The target is the sensory rhodopsin transducer from Caldicellulosiruptor.

Target sequence: MKHLGKKVWVIPDGYIPSEGSMSIPGHECLCIVNTGDSDAKVKLTVFFEDREPVESDYFIVKARRTIHTWLNKPELIGGLIIPKEVPYSLVVESDKEIVVQMSRLDTRLGNMALLSVIGFPIE

Starting antibody Fv, with the heavy and light chains each numbered sequentially: VH: QVQLVQSGAEVKKPGASVKVSCKAFGYTFTNPRIHWVRQAPGQGLEWVGWINFYYGYTNYAQKFQGRVTMTRDTSISTAYMELSRLRSDDTAVYYCARKYFPESIHDVREYWGQGTMVTVSS VL: DIQMTQSPSSVSASVGDRVTIACRASQSVDLLVNWYQQRPGKAPQLLIYAADDLVSGVPSRFSGSGSGTDFTLTINSLQPEDFATYYCQQSYSLRRTFGGGTKLEIK

Modelled complex:
């Protein structure tokens, strides 16, 4: 199958909530599907309101696979450390076309606030 | 131009500590990790650890846990590696290095300091 | 830590030869192996990033391949300046590790 999607994606609204008091901890999940026959080399860059952007090293989304990675796990996202409770934007770059989505579960206030957003494709 | 300049050679006795500096010059620090690598005379490369220059987080090779401390001073663009309780087998050239992606995911650059010789002898 | 086993430890070759250097990881590291060249008295230089991405300015006679646990660096048509020591490095783990090195000597 051909690689579907685009090579560059932007998600302007990022926010990793603290874990909260519920049994399901709060998190932000990066979702990527690689529909093609070759592994995709992926790099993240995060932008902040008040400090310089930071970038990850490469991580891999394997051919014909998907990932659903919590953004508080640096080992799974090329060593990138994103502070909790700080607004950010995410740029996702890949050497192969991919499709990118992000979701957030916020459990801080005794309820569950969930959102999911498809990334904005660039090129 | 990106350049990494390290402090000068050091001679130390066993049991002492050494602190090596690595000052960055030039444009842009999009990849925040500064790596430290050492090489004993006639031996291969050995990864010591990295420091995240902006947040100060560190990760060390297991053999150096408890003996190495990496720090940085963002106001003067300088990273430091301190190795304590020195032994003769810590004699090596110590390098700092960092990656940079100027234009795209395919355009990677890596810059190395000139190296700092640390000699541990009685 | 992930062990990187590099072979051979040394190789003798002539200008114009084709040389292949192998690197094996103790577990899968996907594509996340880098290759370095080190000339005597110099700092290492990155040649290949993430298995097969040739760094800008590195001659096209250098190439890398592999995935998972088995990786190779190939030098086609060896030149005098290529006599150096070569290292693989995994960057899959936050704790990097190097292979033991391969010294490439003139025959």
């Amino acid at each position: 199958m051909k690689h579907l999607g685009k090579k560059v994606w932007v998600i302007p609204d990022g926010y990793i909530p603290s874990e909260g008091s519920m049994s399901i901890p709060g998190h932000e999940c990066l979702c990527i599907v690689n529909t093609g026959d070759s592994d995709a080399k992926v790099k993240l860059t995060v932008f902040f309101e008040d400090r310089e952007p930071v970038e990850s090293d490469y991580f891999i989304v394997k051919a014909r696979r998907t990932i659903h990675t919590w953004l508080n796990k640096p080992e799974l996202i090329g060593g990138l450390i994103i502070p909790k409770e700080v607004p950010y934007s995410l740029v996702v770059e890949s050497d192969k076309e991919i499709v990118v989505q992000m979701s957030r579960l916020d459990t801080r206030l005794g309820n569950m606030a969930l959102l999911s957003v498809i990334g904005f494709p660039i090129e | 131009q990106v350049q990494l300049v390290q402090s000068g050679a050091e001679v130390k006795k066993p049991g002492a500590s050494v602190k090596v500096s690595c000052k960055a010059f030039g444009y842009t620090f999009t990849n925040p990790r500064i790596h430290w690598v050492r090489q004993a005379p006639g031996q291969g490369l050995e990864w010591v650890g990295w420091i995240n220059f902006y947040y100060g987080y560190t990760n060390y090779a297991q053999k150096f846990q408890g003996r190495v401390t990496m720090t940085r001073d963002t106001s003067i663009s300088t990273a430091y590696m301190e190795l304590s309780r020195l032994r003769s087998d810590d004699t090596a050239v110590y390098y700092c290095a960092r990656k940079y992606f100027p234009e795209s995911i395919h355009d990677v650059r890596e810059y190395w300091g000139q190296g700092t010789m640390v000699t541990v002898s009685s | 830590d992930i062990q990187m086993t590099q072979s051979p430890s040394s190789v003798s070759a002539s200008v114009g030869d084709r040389v292949t250097i192998a690197c094996r990881a103790s577990q899968s590291v996907d594509l996340l192996v880098n290759w370095y060249q080190q000339r005597p008295g110099k700092a290492p230089q990155l040649l290949i990033y993430a298995a097969d991405d040739l760094v800008s300015g590195v001659p096209s006679r250098f190439s890398g391949s592999g995935s998972g646990t088995d990786f190779t660096l190939t030098i086609n048509s060896l030149q005098p300046e290529d006599f150096a020591t070569y290292y693989c490095q995994q960057s899959y783990s936050l704790r990097r590790t190097f292979g033991g090195g391969t010294k490439l000597e003139i025959k």

All structures and binding effects described here are predicted by computation, not measured.

## Mutant 1: heavy Glu103→Gly

Heavy Glu103→Gly removes an acidic CDR-H3 side chain that has no steady contact with the target. Predicted binding is improved, and this mutant becomes the running best.

The glycine only grazes target Glu93, but light Tyr49 gains a hydrogen bond to the backbone of target Tyr58, and light Asp53 also hydrogen-bonds to that tyrosine. Losing a negative charge near Glu93 may ease repulsion, or glycine may let the loop settle more comfortably.

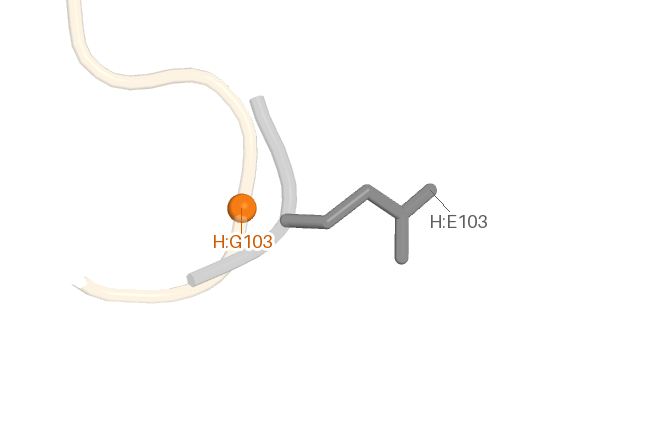
Heavy Glu103→Gly, with the old side chain gray and the new residue orange; target residues, blue in close-ups, are too distant to appear here. Only one of the repeated predictions is pictured each time, with dashes for its possible hydrogen bonds; the discussion ignores those that don't recur across predictions.

## Mutant 2: heavy Ile105→Asn

Heavy Ile105→Asn puts an amide in place of a CDR-H3 residue that nestles against target Val42, Lys43, Tyr58, Glu93 and Ser94 and hydrogen-bonds to Tyr58 through its backbone. The mutant is predicted to bind far more weakly and is dropped.

It cannot be placed reliably on the target, so its contacts are unknown. Asparagine is close to isoleucine in size, which suggests that the site needs nonpolar surface against the valine, the tyrosine ring and the lysine's hydrocarbon stem.

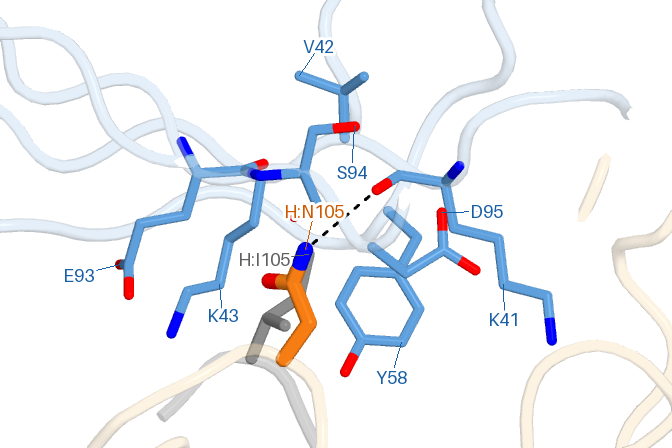
Heavy Ile105→Asn among target Lys41, Val42, Lys43, Tyr58, Glu93, Ser94 and Asp95.

## Mutant 3: heavy Asn31→Gly

In CDR-H1, heavy Asn31→Gly replaces a residue that lies against target Glu55 and hydrogen-bonds to target Asp57. The calculation strongly disfavors the edit, and the running best stands.

No dependable model of the complex emerges. The amide is probably a useful neutral hydrogen-bond donor for this acidic stretch, and glycine may also loosen the loop.

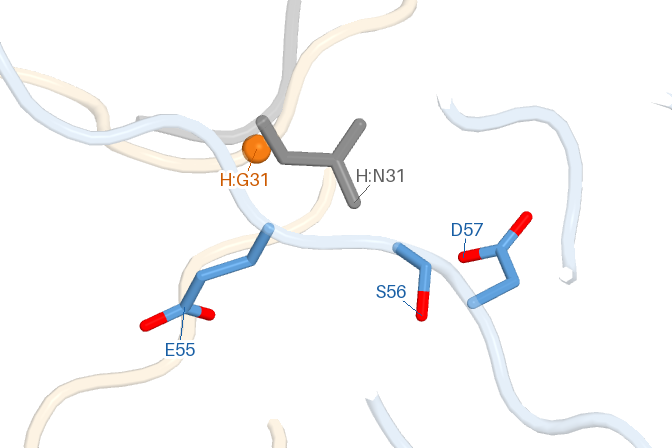
Heavy Asn31→Gly beside target Glu55, Ser56 and Asp57.

## Mutant 4: heavy Phe101→Lys

Heavy Phe101→Lys exchanges a CDR-H3 ring for a flexible, positively charged chain. The phenylalanine rests against target Lys43, Glu55 and Tyr58, with a backbone hydrogen bond to Glu55. The edit is predicted to be very damaging and is not kept.

The bound arrangement is too uncertain to show new contacts. Lysine plausibly gives up the ring's broad packing surface while bringing a like charge toward target Lys43.

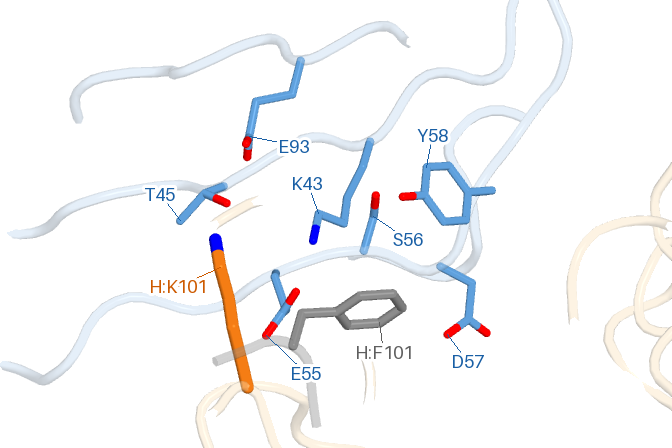
Heavy Phe101→Lys with nearby target residues, including Lys43, Glu55 and Tyr58.

## Mutant 5: heavy Ile105→Met

Heavy Ile105→Met places a longer, unbranched nonpolar chain where isoleucine meets target Val42, Lys43, Tyr58, Glu93 and Ser94. The result is a far better predicted binder and the new running best.

Methionine keeps those contacts and the backbone hydrogen bond to Tyr58. It also reaches target Lys41 and adds a backbone hydrogen bond to Glu93. Its length and flexibility likely let it spread across these strand residues while the loop's backbone finds a better position.

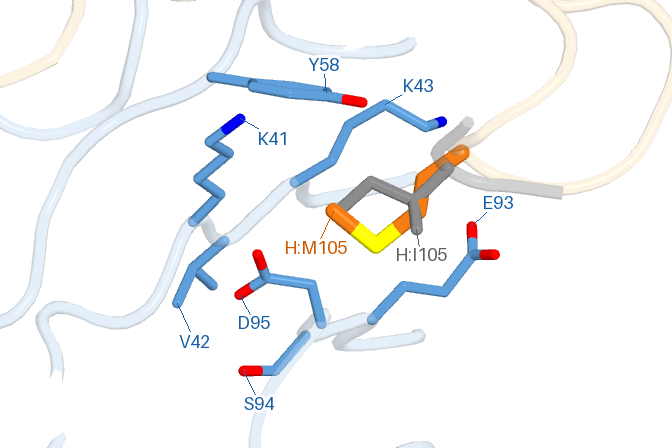
Heavy Ile105→Met among target Lys41, Val42, Lys43, Tyr58, Glu93, Ser94 and Asp95.

## Mutant 6: heavy Tyr55→Val

Heavy Tyr55→Val shrinks a CDR-H2 side chain that leans on target Ile81. The calculation favors the edit, which joins heavy Gly103 and Met105 in the running best.

Valine still touches Ile81. Meanwhile heavy Arg33 trades a hydrogen bond to the backbone of target Gly78 for one to the backbone of Glu55, and comes against target Ser56. A compact hydrophobic group may be enough for Ile81 while allowing neighboring loops to shift.

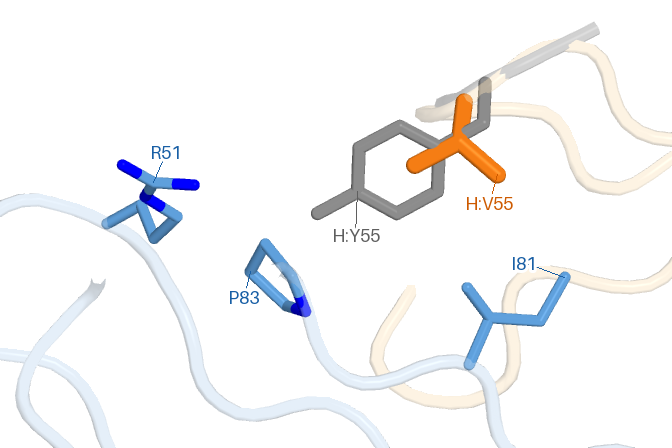
Heavy Tyr55→Val near target Arg51, Ile81 and Pro83.

## Mutant 7: heavy Met105→Ile

Heavy Met105→Ile restores the branched residue, now with heavy Val55 present. The methionine spans target Lys41, Val42, Lys43, Tyr58, Glu93 and Ser94. Predicted binding is reduced, so methionine stays.

Isoleucine loses the Lys41 contact and the backbone hydrogen bond to Glu93. These are the interactions gained in mutant 5, which supports the idea that they underlie methionine's advantage.

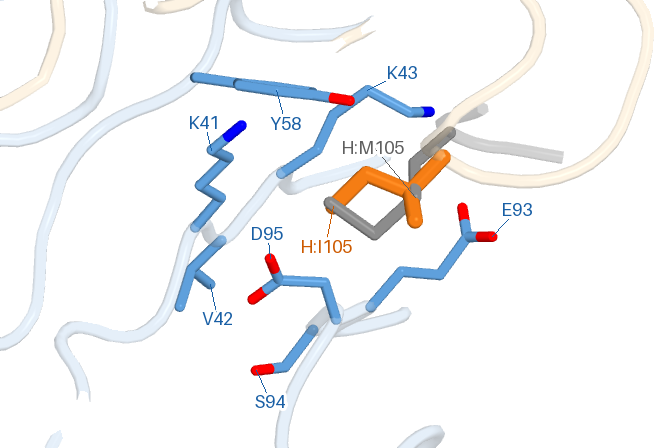
Heavy Met105→Ile with surrounding target residues, including Lys41, Tyr58 and Glu93.

## Mutant 8: heavy Phe101→Arg

Heavy Phe101→Arg brings a flat, cationic group to the spot where the ring contacts target Lys43, Glu55 and Tyr58. This mutant is a much poorer predicted binder and is set aside.

Arginine forms a salt bridge with Glu55, but sits close to the like-charged Lys43 and no longer touches Tyr58. Among other shifts, heavy Met105 loses its backbone hydrogen bond to target Glu93 and heavy His106 leaves target Asp95. Repulsion and lost packing appear to outweigh both the salt bridge and new contacts from heavy Thr30 and Pro32.

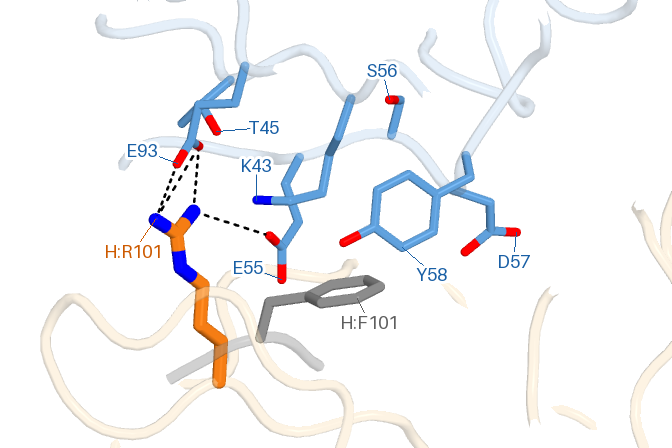
Heavy Phe101→Arg with target residues including Lys43, Glu55, Tyr58 and Glu93.

## Mutant 9: heavy Phe101→Gln

Heavy Phe101→Gln substitutes a neutral polar chain for the ring lying against target Lys43, Glu55 and Tyr58. The mutant is predicted to bind more weakly and is not carried forward.

Glutamine retains only the packing against Glu55. Heavy Thr30 gains contact with Glu55 too, but heavy Met105 and His106 suffer the same losses as with arginine, and light Tyr49 loses its hydrogen bond to the target Tyr58 backbone. The penalty is milder than for lysine or arginine, suggesting that losing the ring has a cost and positive charge adds to it.

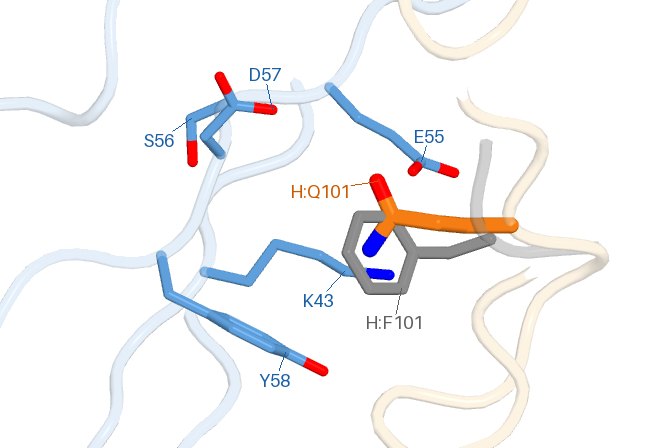
Heavy Phe101→Gln beside target Lys43, Glu55, Ser56, Asp57 and Tyr58.

## Mutant 10: heavy Tyr100→Pro

Heavy Tyr100→Pro alters a CDR-H3 residue that just brushes target Glu55. Predicted binding is sharply reduced, and tyrosine is retained.

The mutant has no trustworthy bound model, and so faint a contact does not explain the loss. Proline restricts the backbone and lacks an amide hydrogen, so it may distort the loop that presents heavy Phe101 and Met105.

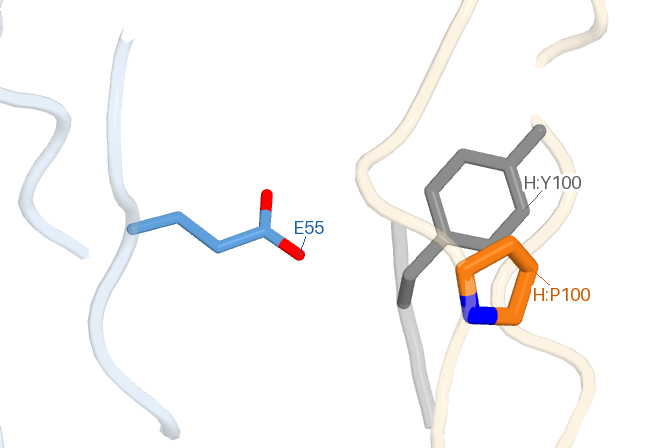
Heavy Tyr100→Pro laid onto the running best's pose, next to target Glu55.

## Mutant 11: light Ala50→Gln

Light Ala50→Gln enlarges a CDR-L2 residue that sits against target Lys41 and Tyr58 and makes a backbone hydrogen bond to Lys41. The edit is heavily disfavored by the calculation and is discarded.

How this mutant would sit on the target is unresolved. Alanine's methyl group probably fills a tight space, where glutamine would push the surfaces apart.

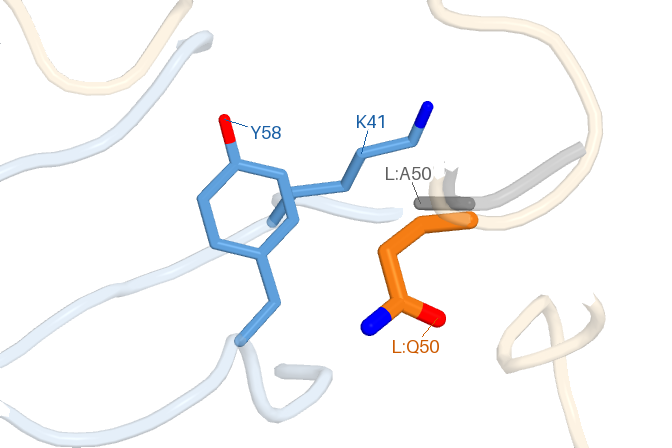
Light Ala50→Gln beside target Lys41 and Tyr58.

## Mutant 12: heavy Tyr54→Gly

Heavy Tyr54→Gly strips away a CDR-H2 ring that contacts target Val54. Predicted binding is essentially unchanged, and the running best keeps its tyrosine.

Glycine makes no lasting contact, while heavy Thr30 gains packing against target Pro53 and Glu55 and a hydrogen bond to Glu55. Either the ring contributes little or these gains offset its loss.

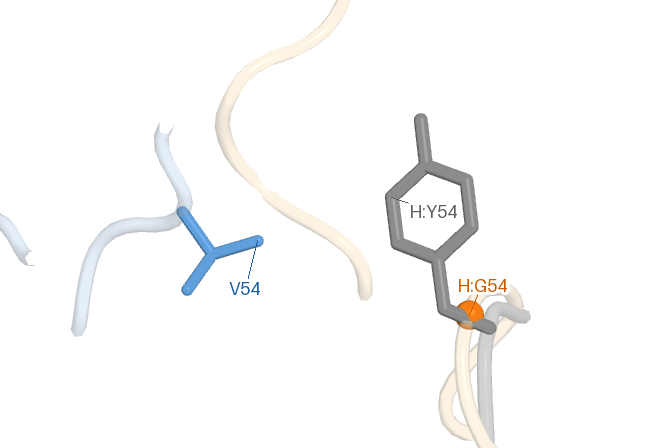
Heavy Tyr54→Gly next to target Val54.

## Mutant 13: heavy Asn52→Ser

Heavy Asn52→Ser shortens a polar CDR-H2 side chain that abuts target Ile81. The edit is predicted to be tolerated, with no clear gain, and is not adopted.

Serine scarcely reaches Ile81, and heavy Thr30 picks up the same contacts as in mutant 12. An amide against a hydrocarbon side chain likely offers little, and heavy Val55 and Tyr57 still cover Ile81.

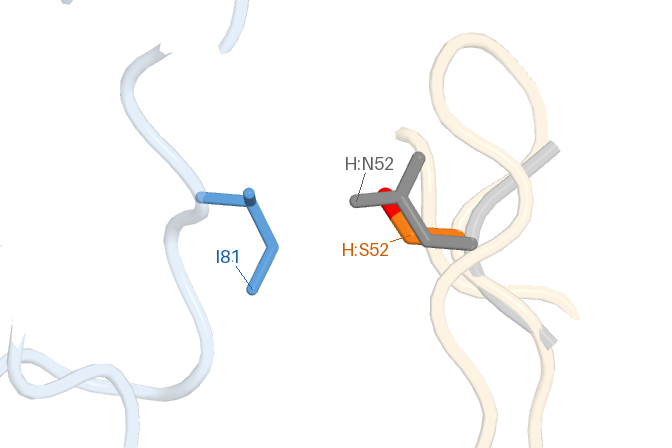
Heavy Asn52→Ser next to target Ile81.

## Mutant 14: heavy Arg33→Gln

Heavy Arg33→Gln neutralizes a CDR-H1 residue that forms a salt bridge with target Asp57, hydrogen-bonds to the backbones of target Glu55 and Gly79, and lies against Ser56 and Gly79. The mutant is predicted to bind about as tightly as the running best, which stays in place.

Glutamine only skims target Asp57, Gly78 and Gly79, while heavy Thr30 gains packing and a hydrogen bond with Glu55. The contacts do not readily explain so little change. Arginine's bonds may barely repay the cost of shedding water, and light Arg96 still pairs with Asp57.

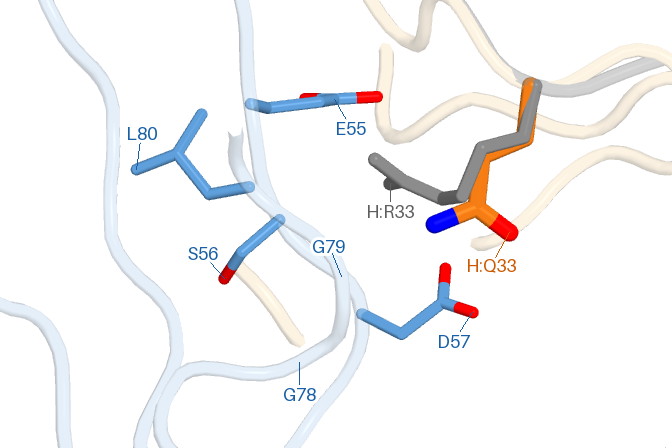
Heavy Arg33→Gln with target Glu55, Ser56, Asp57, Gly78, Gly79 and Leu80.

## Mutant 15: heavy Phe101→Met

Heavy Phe101→Met sets a flexible nonpolar chain where the ring meets target Lys43, Glu55 and Tyr58. The calculation disfavors it, and phenylalanine remains.

Methionine touches the same residues but lacks the backbone hydrogen bond to Glu55. Hydrogen bonds from heavy Met105 to target Glu93 and from light Asp53 to Tyr58 also disappear, although heavy Thr30 gains contacts with Glu55. Hydrophobicity alone seems insufficient, and the rigid ring may hold the surrounding interactions in register.

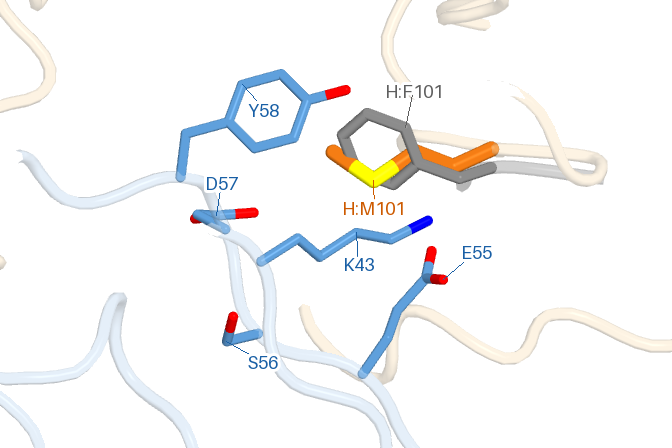
Heavy Phe101→Met beside target Lys43, Glu55, Ser56, Asp57 and Tyr58.

## The final design

The overall best is mutant 6, which carries heavy Glu103→Gly, Ile105→Met and Tyr55→Val. It is a far better predicted binder than the starting Fv, and its interface is modelled with confidence.

Final sequence: VH: QVQLVQSGAEVKKPGASVKVSCKAFGYTFTNPRIHWVRQAPGQGLEWVGWINFYVGYTNYAQKFQGRVTMTRDTSISTAYMELSRLRSDDTAVYYCARKYFPGSMHDVREYWGQGTMVTVSS VL: DIQMTQSPSSVSASVGDRVTIACRASQSVDLLVNWYQQRPGKAPQLLIYAADDLVSGVPSRFSGSGSGTDFTLTINSLQPEDFATYYCQQSYSLRRTFGGGTKLEIK

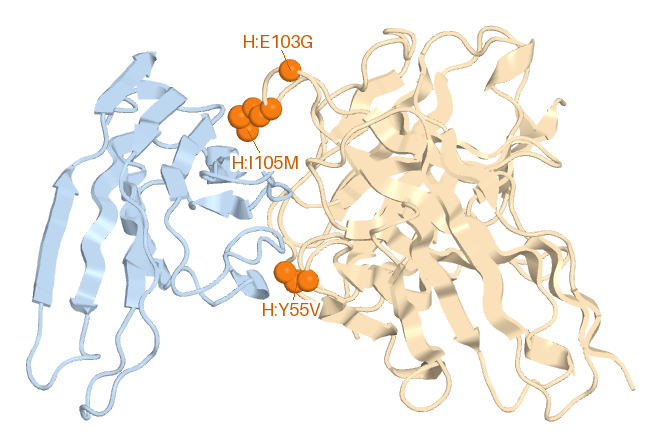
The whole final complex, with the target pale blue, the binder pale orange and the side chains that differ from the start as orange spheres.

## What this target wants from a binder

The predictions favor close packing around target Tyr58 and the strand from Lys41 to Lys43. Heavy position 105 does best with long, nonpolar methionine, ahead of isoleucine and far ahead of asparagine. Heavy position 101 prefers the phenylalanine ring to every replacement tried. Light position 50 appears to need a small side chain, and heavy position 31 a hydrogen-bond donor for target Asp57. Glycine is favored over glutamate at heavy 103, and valine over tyrosine at heavy 55.

Modelled salt bridges surround this core, from light Asp52 and Asp53 to target Lys41, light Asp30 to target Lys62, and light Arg96 to target Asp57, though no mutant tests them. Heavy Arg33, Asn52 and Tyr54 each tolerate the replacement tried, so a visible contact need not be an important one.

The calculations argue most strongly against positive charge at heavy 101, a polar amide at heavy 105, bulk at light 50, glycine at heavy 31 and proline at heavy 100.